The starting design is a 69-residue minibinder with three helices, modelled against a nuclear transport factor 2 family protein from Actinomycetes.

Target: MSQGPIEPGSAEPLSIRWIDRLEIRDVIERSMRYTDDQAGDLLAELFDDDGVLQLAGTVFSGRESIRKMFPAAPRPSWTEPGQLLRQPRAAHRASNPVIDIDGDTATAETDLLVLARDETGRPRITLIARYRDRLRRLHRHQWVITNRTGVSIARPGEEDTDAEWARALERMPEKTRAMFRTH

Starting binder: MKILPGVFLMLYMIFEYGLVDYSKLSLSPKQLKKIIEKANEIYEENKDDFAKAMEKVAEVIKEVAEEEN

The predicted pose of the binder on its target:
Amino acid sequence: MSQGPIEPGSAEPLSIRWIDRLEIRDVIERSMRYTDDQAGDLLAELFDDDGVLQLAGTVFSGRESIRKMFPAAPRPSWTEPGQLLRQPRAAHRASNPVIDIDGDTATAETDLLVLARDETGRPRITLIARYRDRLRRLHRHQWVITNRTGVSIARPGEEDTDAEWARALERMPEKTRAMFRTH
Amino acid sequence: MKILPGVFLMLYMIFEYGLVDYSKLSLSPKQLKKIIEKANEIYEENKDDFAKAMEKVAEVIKEVAEEEN
């Protein structure tokens, strides 16, 4: 048995790759939960200091801007009492992230559905989208998002535009959609 | 009437997170136009604090919904 040169190189790169993927996946999953819970301070911590979040033609540049995407308090949560626990809440569901790692940087493309209940209490998919994430390693075992851009998953015959979040509003119940149509 | 892209995101979030209960709203076209115009103004005035803009627009929706047409 050779005890020499084969152990550090072959074991460390492989184990680091899988740990890195799990850590990036954890960041993505936390970002969905923090968005659902309107936890702007926790969401912002997942981003680099100069990180950028772009949704529906709106750009949130830097942690402070991202933190202020949501009201500071109280945070809506299924576990906390309050008026927001009695309202339908969005549920971001991420699946099948495709993660590519190149040293200390990474990309992730994550499909997502946003679920909410309509006015009759029936669950509806209100958005079908993809997040395109760029990440970097801040520390060993800590990845942060440097750029997140939300894009829609277009139907046949639809153009992919920054206004796809506006089209998500059109998938809401008819009563809600009527409120936002121009006349 | 023009709806700024950031206002679409804001309105989406207002209703999806329950800042306004849309199941109880009945808005005329005149009321909706007023809401959109005010929302555009509030968004432009509060670009550095999206949550503040969102809370102000939610209050505008409630106020306008109570006006007579």

The binder's first helix lies across the target, reaching from T58 and F60 to A168 and F180. Its second helix meets target M179 and F180, and its third rests on target K68 through P71. Every structure and binding effect here is predicted from computer models, not measured. Each mutant changes the incumbent, the best binder so far.

## Mutant 1

The mutations are G6N, L9I, L11V and E55V. G6 grazes target A56 and T58, L9 rests on target T58 and F60, L11 on target F180, and E55 on target P71. Is this a stronger or weaker binder than the incumbent?

Prediction: Weaker. No reliable placement emerges, so the contacts cannot explain the loss.

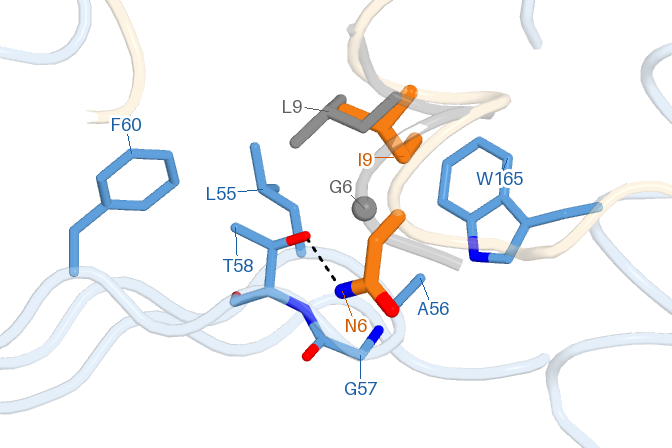
L9I and G6N near target A56, T58 and F60, with old side chains gray, new ones orange and target residues blue. Dashes in these pictures mark polar contacts in a single prediction; the description keeps to bonds found in a majority of the models.

## Mutant 2

L32M, D49I and F50L replace residues touching target M179 and F180, K68, and F60 and M69, respectively. Is this a stronger binder?

Prediction: No, it is weaker. Its position on the target is uncertain, and no single mutation can be blamed.

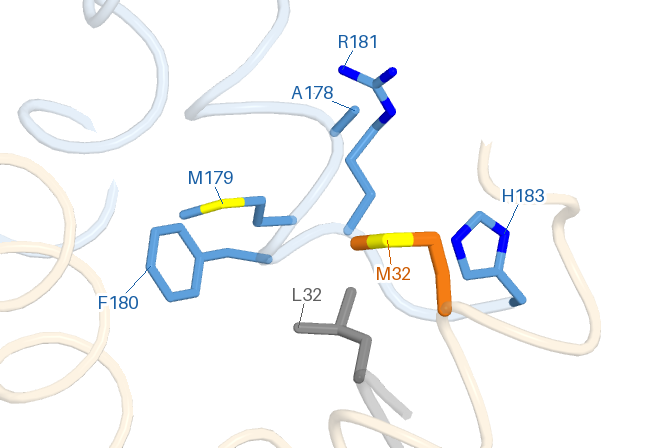
L32M, laid onto the earlier design's pose, beside target M179 and F180.

## Mutant 3

G6S, F8K and Y12I all alter the first helix. G6 skims target A56 and T58, F8 touches target A166, and Y12 hydrogen-bonds to target T126 and meets A168. Would binding differ?

Prediction: Yes, it is far stronger. The binder shifts: S6 hydrogen-bonds to target T58, K8 lies against target W165, and I12 meets target W165, A168 and M172. Compact isoleucine may fit this largely nonpolar patch better than tyrosine. All three mutations carry forward.

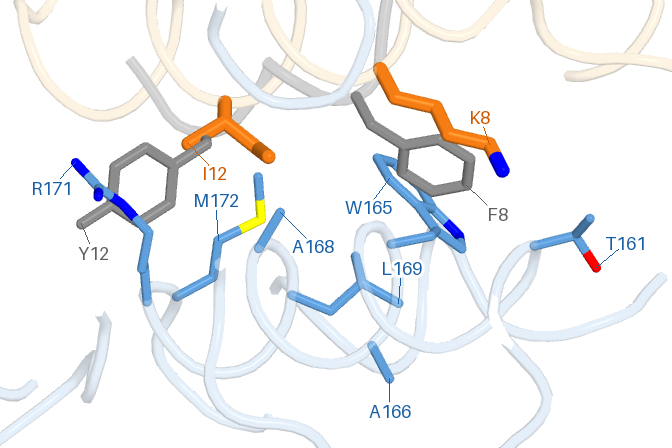
Y12I and F8K beside target W165, A168 and M172.

## Mutant 4

Next come M1F, I3D and K8N. M1 touches target H183, while I3 brushes target W165 and K8 leans on it. How does binding change?

Prediction: It erodes sharply. N8 still meets target W165, but F1 and D3 find no lasting partner, and binder L32 loses target H183. The binder's N-terminal hold probably loosens.

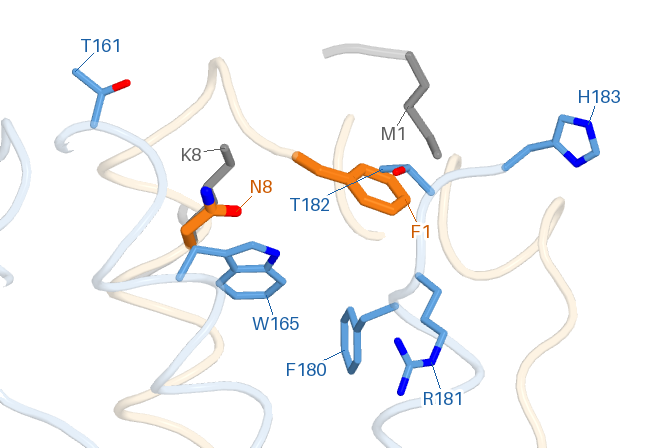
K8N and M1F near target W165 and H183.

## Mutant 5

L19Y changes a loop residue touching target P71, and A51G one whose backbone hydrogen-bonds to that of target K68. What do they do to binding?

Prediction: They strengthen it. G51 keeps the backbone bond, which needs no side chain. Y19 retains target P71 while touching and hydrogen-bonding to target Q38, a plausible source of the gain, though it is not tested alone. Both carry forward.

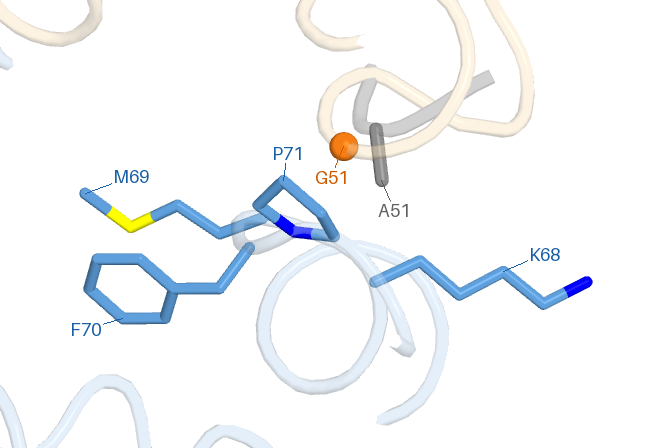
A51G beside target K68, M69, F70 and P71.

## Mutant 6

This mutant combines S6Y, Y17R and F50L. S6 hydrogen-bonds to target T58, and F50 covers target F60 and M69. Y17 bonds to the backbone of target T35 and nestles among D36, Q38, F70 and P88. Is the mutant stronger or weaker?

Prediction: Far weaker. It has no dependable placement. Disturbing several separate footholds may be too much.

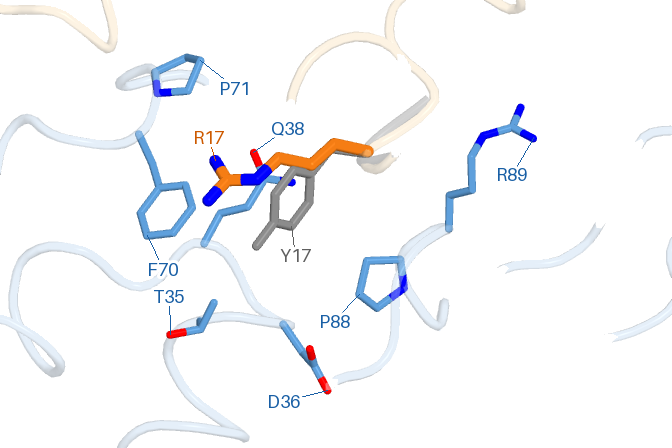
Y17R, laid onto the earlier design's pose, among target T35, D36, Q38 and F70.

## Mutant 7

The mutations are F15A, Y22F, L32V and E66K. F15 touches target R171 and bonds through its backbone to target R89. Y22 meets target M172, L32 meets target M179 and F180, and E66 has no regular partner. Is this a stronger binder?

Prediction: No, it binds about as well. A15 still touches target R171 and moves its backbone bond there. F22 and V32 keep their predecessors' partners, suggesting that the tyrosine hydroxyl and longer leucine are dispensable. The incumbent stays.

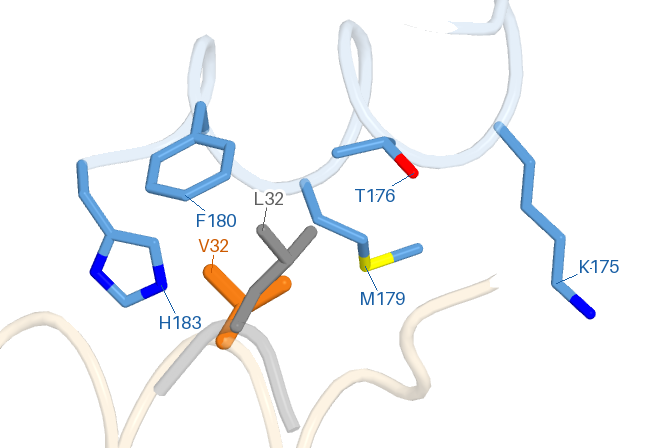
L32V beside target M179 and F180.

## Mutant 8

Y22F and L32V return, now with M1L and F15I. M1 touches target H183 and bonds to it through the backbone; the other positions sit as just described. Would binding differ?

Prediction: Yes, it is stronger. L1 keeps its hold, and binder I3 adds a backbone bond to target H183. I15 meets target A168 and R171, F22 spans target M172 and F180, and V32 keeps its partners. Comparison with mutant 7 suggests that L1 or I15 helps, although E66K is also absent here. All four carry forward.

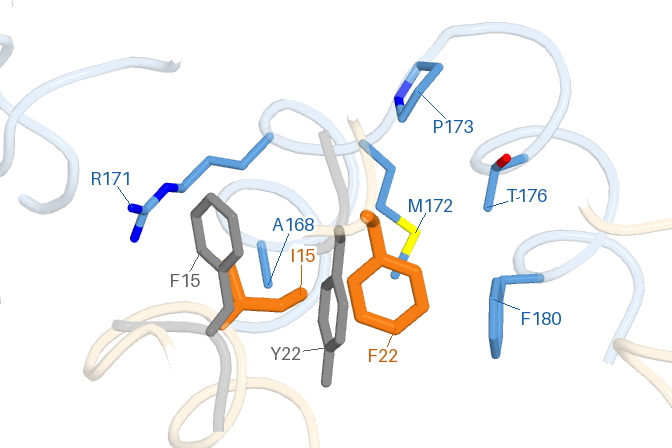
F15I and Y22F near target A168, R171, M172 and F180.

## Mutant 9

Here the mutations are L9Q, D48W and E55R. L9 sits against target L55, T58 and F60, D48 grazes target K68, and E55 touches target P71. How does binding change?

Prediction: It erodes greatly. W48 and R55 gain no partners, while Q9 loses target F60. A polar amide probably suits this greasy patch poorly.

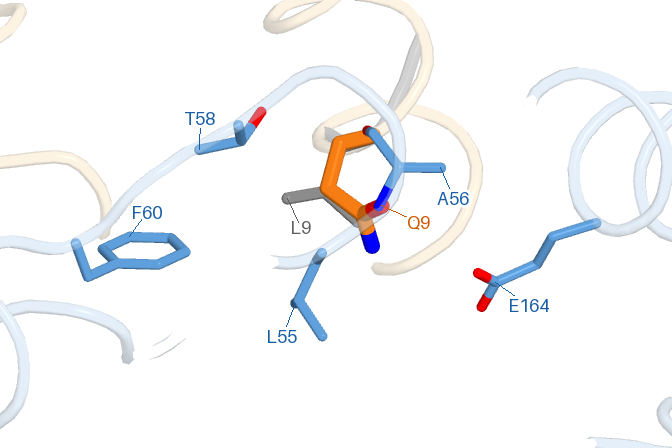
L9Q beside target L55, T58 and F60.

## Mutant 10

L9I changes the same leucine, and V32Y replaces the valine against target M179 and F180. What happens to binding?

Prediction: It weakens greatly. I9 only skims its neighbors, Y32 loses target M179, and the N-terminal backbone bonds to target H183 disappear. Both sites may care about shape as well as hydrophobicity.

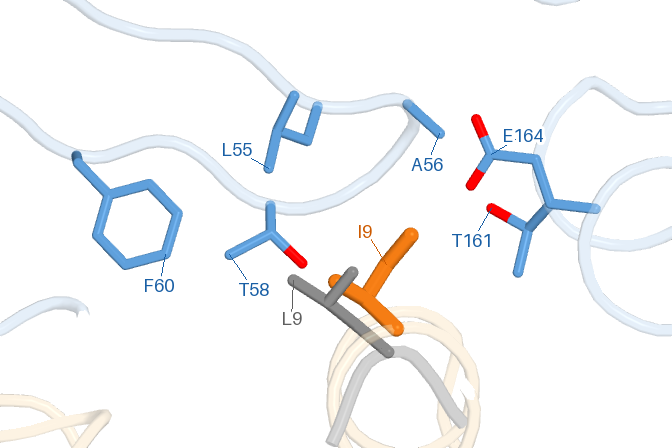
L9I near target L55, T58 and F60.

## Mutant 11

L1V, L11P, Y19F and F50Y arrive together. L1 holds target H183, L11 touches target W165, Y19 engages target Q38 and P71, and F50 covers target F60 and M69. Is this stronger or weaker than the incumbent?

Prediction: Far weaker. The model cannot place it reliably. Proline may disrupt the first helix, and F19 lacks a hydrogen-bonding hydroxyl, but neither effect is isolated.

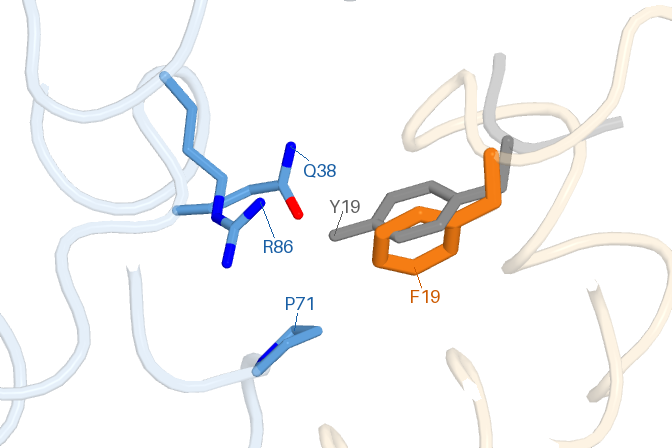
Y19F, laid onto the earlier design's pose, near target Q38 and P71.

## Mutant 12

The mutations are K8L, I12L and Y19K. K8 leans on target W165, I12 meets target E164, W165 and A168, and Y19 engages target Q38 and P71. Is this a stronger binder?

Prediction: No, it is much weaker. L8 keeps target W165, but L12 retains only target A168. K19 bonds to target Q38 yet loses P71 and sits near the positive R86. Poorer packing and charge repulsion may both contribute.

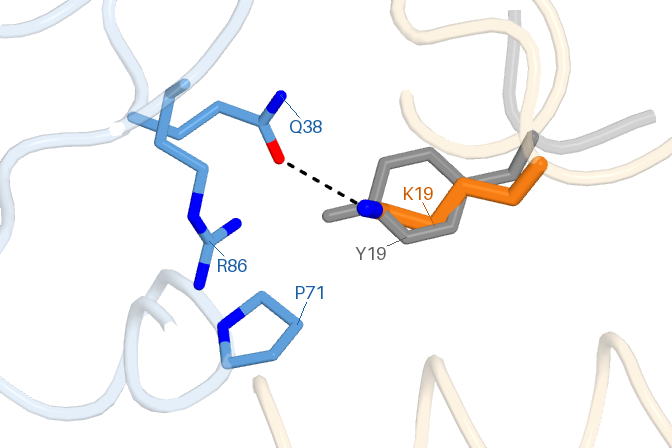
Y19K near target Q38, P71 and R86.

## Mutant 13

Consider E16P with I36G. E16 touches target A90 and hydrogen-bonds to H92, while I36 rests on target F180 and H183. Would binding differ?

Prediction: Yes, it is far weaker. P16 loses the hydrogen bond, and G36 has no side chain to reach the target. Both replacements also tend to destabilize helices, which may add to the cost.

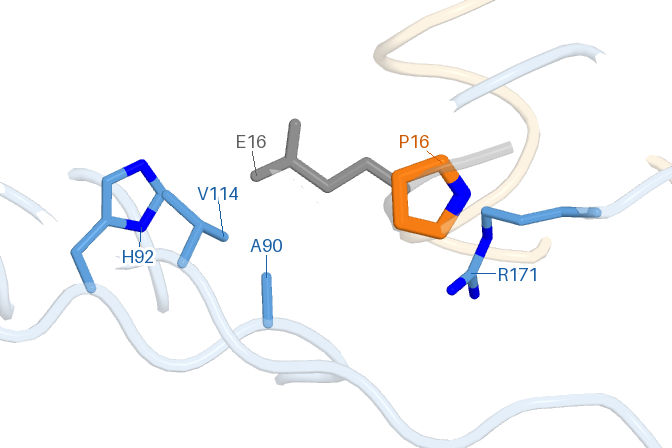
E16P near target A90, H92 and R171.

## Mutant 14

Y19L restores the original leucine by target Q38 and P71, and V32E changes the valine on target M179 and F180. How does binding change?

Prediction: It erodes markedly. L19 gives up target Q38, and E32 loses target F180. A carboxylate is probably unwelcome on that nonpolar surface.

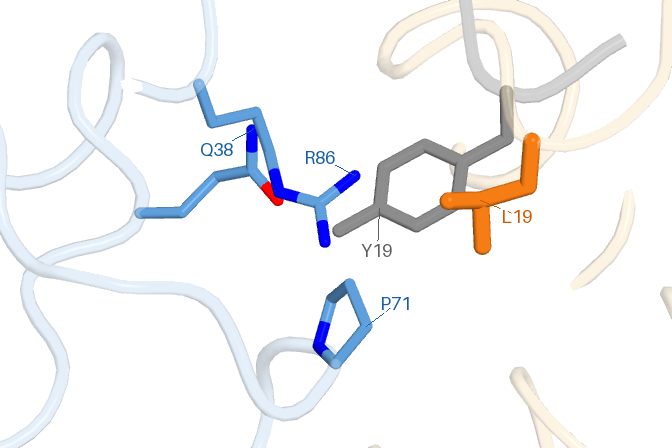
Y19L near target Q38 and P71.

## Mutant 15

L27R changes a loop residue that brushes target K175, T176, M179 and F180. V32L restores leucine against the last two. What do they do to binding?

Prediction: They weaken it. R27 finds no stable partner, L32 keeps only target F180, and the N-terminal bonds to target H183 vanish. Leucine served at position 32 in earlier incumbents, so arginine may matter more, perhaps by being repelled from target K175.

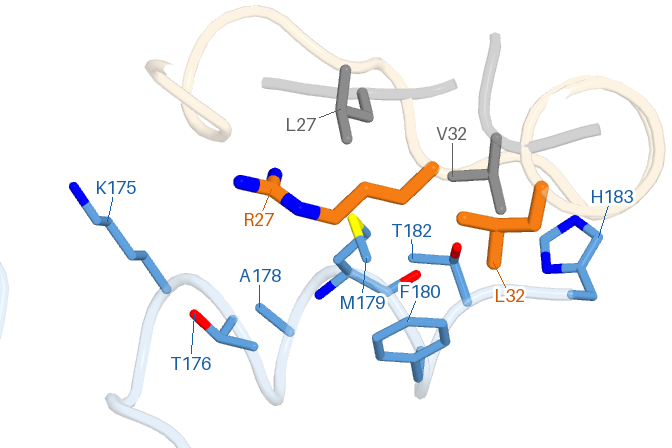
L27R and V32L near target K175, M179 and F180.

## Mutant 16

E16I and Y17M alter neighbors. E16 engages target A90 and H92; Y17 bonds to the backbone of target T35 and touches D36, Q38 and F70. Is the mutant stronger or weaker?

Prediction: Far weaker. I16 makes only glancing contacts, and M17 keeps just target Q38 and F70. Both hydrogen bonds are gone, a likely cost of removing the polar groups.

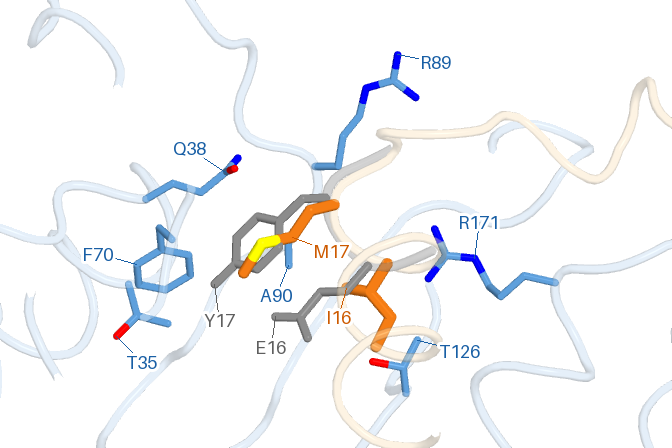
Y17M and E16I near target T35, Q38, F70 and A90.

## Mutant 17

E16I again replaces the partner of target A90 and H92, now with K8A at the lysine against target W165. Is this a stronger binder?

Prediction: No, it is weaker. I16 keeps target A90 but cannot bond to H92, and short A8 scarcely reaches target W165. The loss is milder than in mutant 16, hinting that Y17M is costlier than K8A.

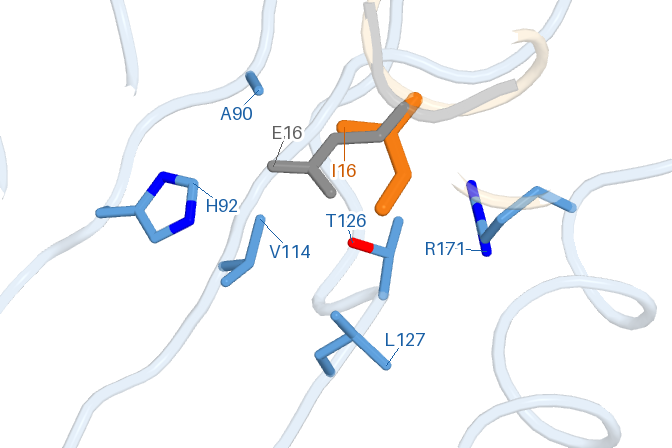
E16I near target A90 and H92.

## What the target wants

The best design is mutant 8, predicted to bind far more strongly than the start, with a confidently modelled interface. It carries M1L, G6S, F8K, Y12I, F15I, L19Y, Y22F, L32V and A51G.

Final binder: LKILPSVKLMLIMIIEYGYVDFSKLSLSPKQVKKIIEKANEIYEENKDDFGKAMEKVAEVIKEVAEEEN

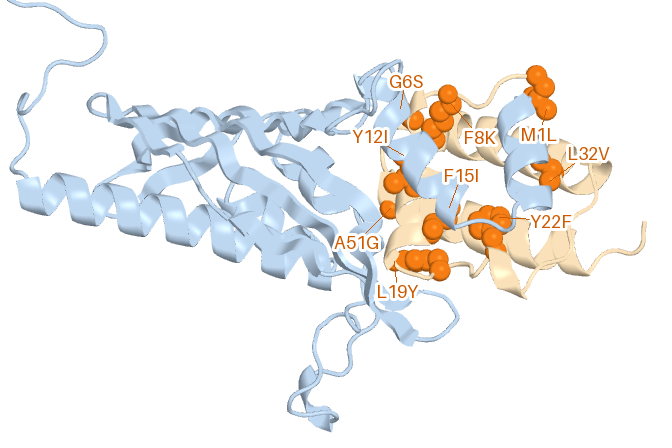
The final complex, with the target pale blue, the binder pale orange and side chains that differ from the start as orange spheres.

Because the mutations come in groups, preferences at single positions are inferences. The predictions favor well-fitted nonpolar side chains on the binder: leucine at 9 against target L55 and F60, isoleucines at 12 and 15 around target A168, and phenylalanine at 50 on target F60 and M69. Binder F22, V32 and I36 gather around target F180, while L1 and I3 hold target H183 and K8's long chain lies along target W165.

They also favor particular hydrogen bonds: binder S6 to target T58, E16 to target H92, Y17 to the backbone of target T35, and Y19 to target Q38. Glycine suffices at binder position 51 for the backbone bond to target K68.

The predictions disfavor proline in the first helix, glycine at 36, glutamine or isoleucine at 9, bulk or charge at 32, positive charge at 19 near target R86, and removing the polar groups at 16, 17 and 19.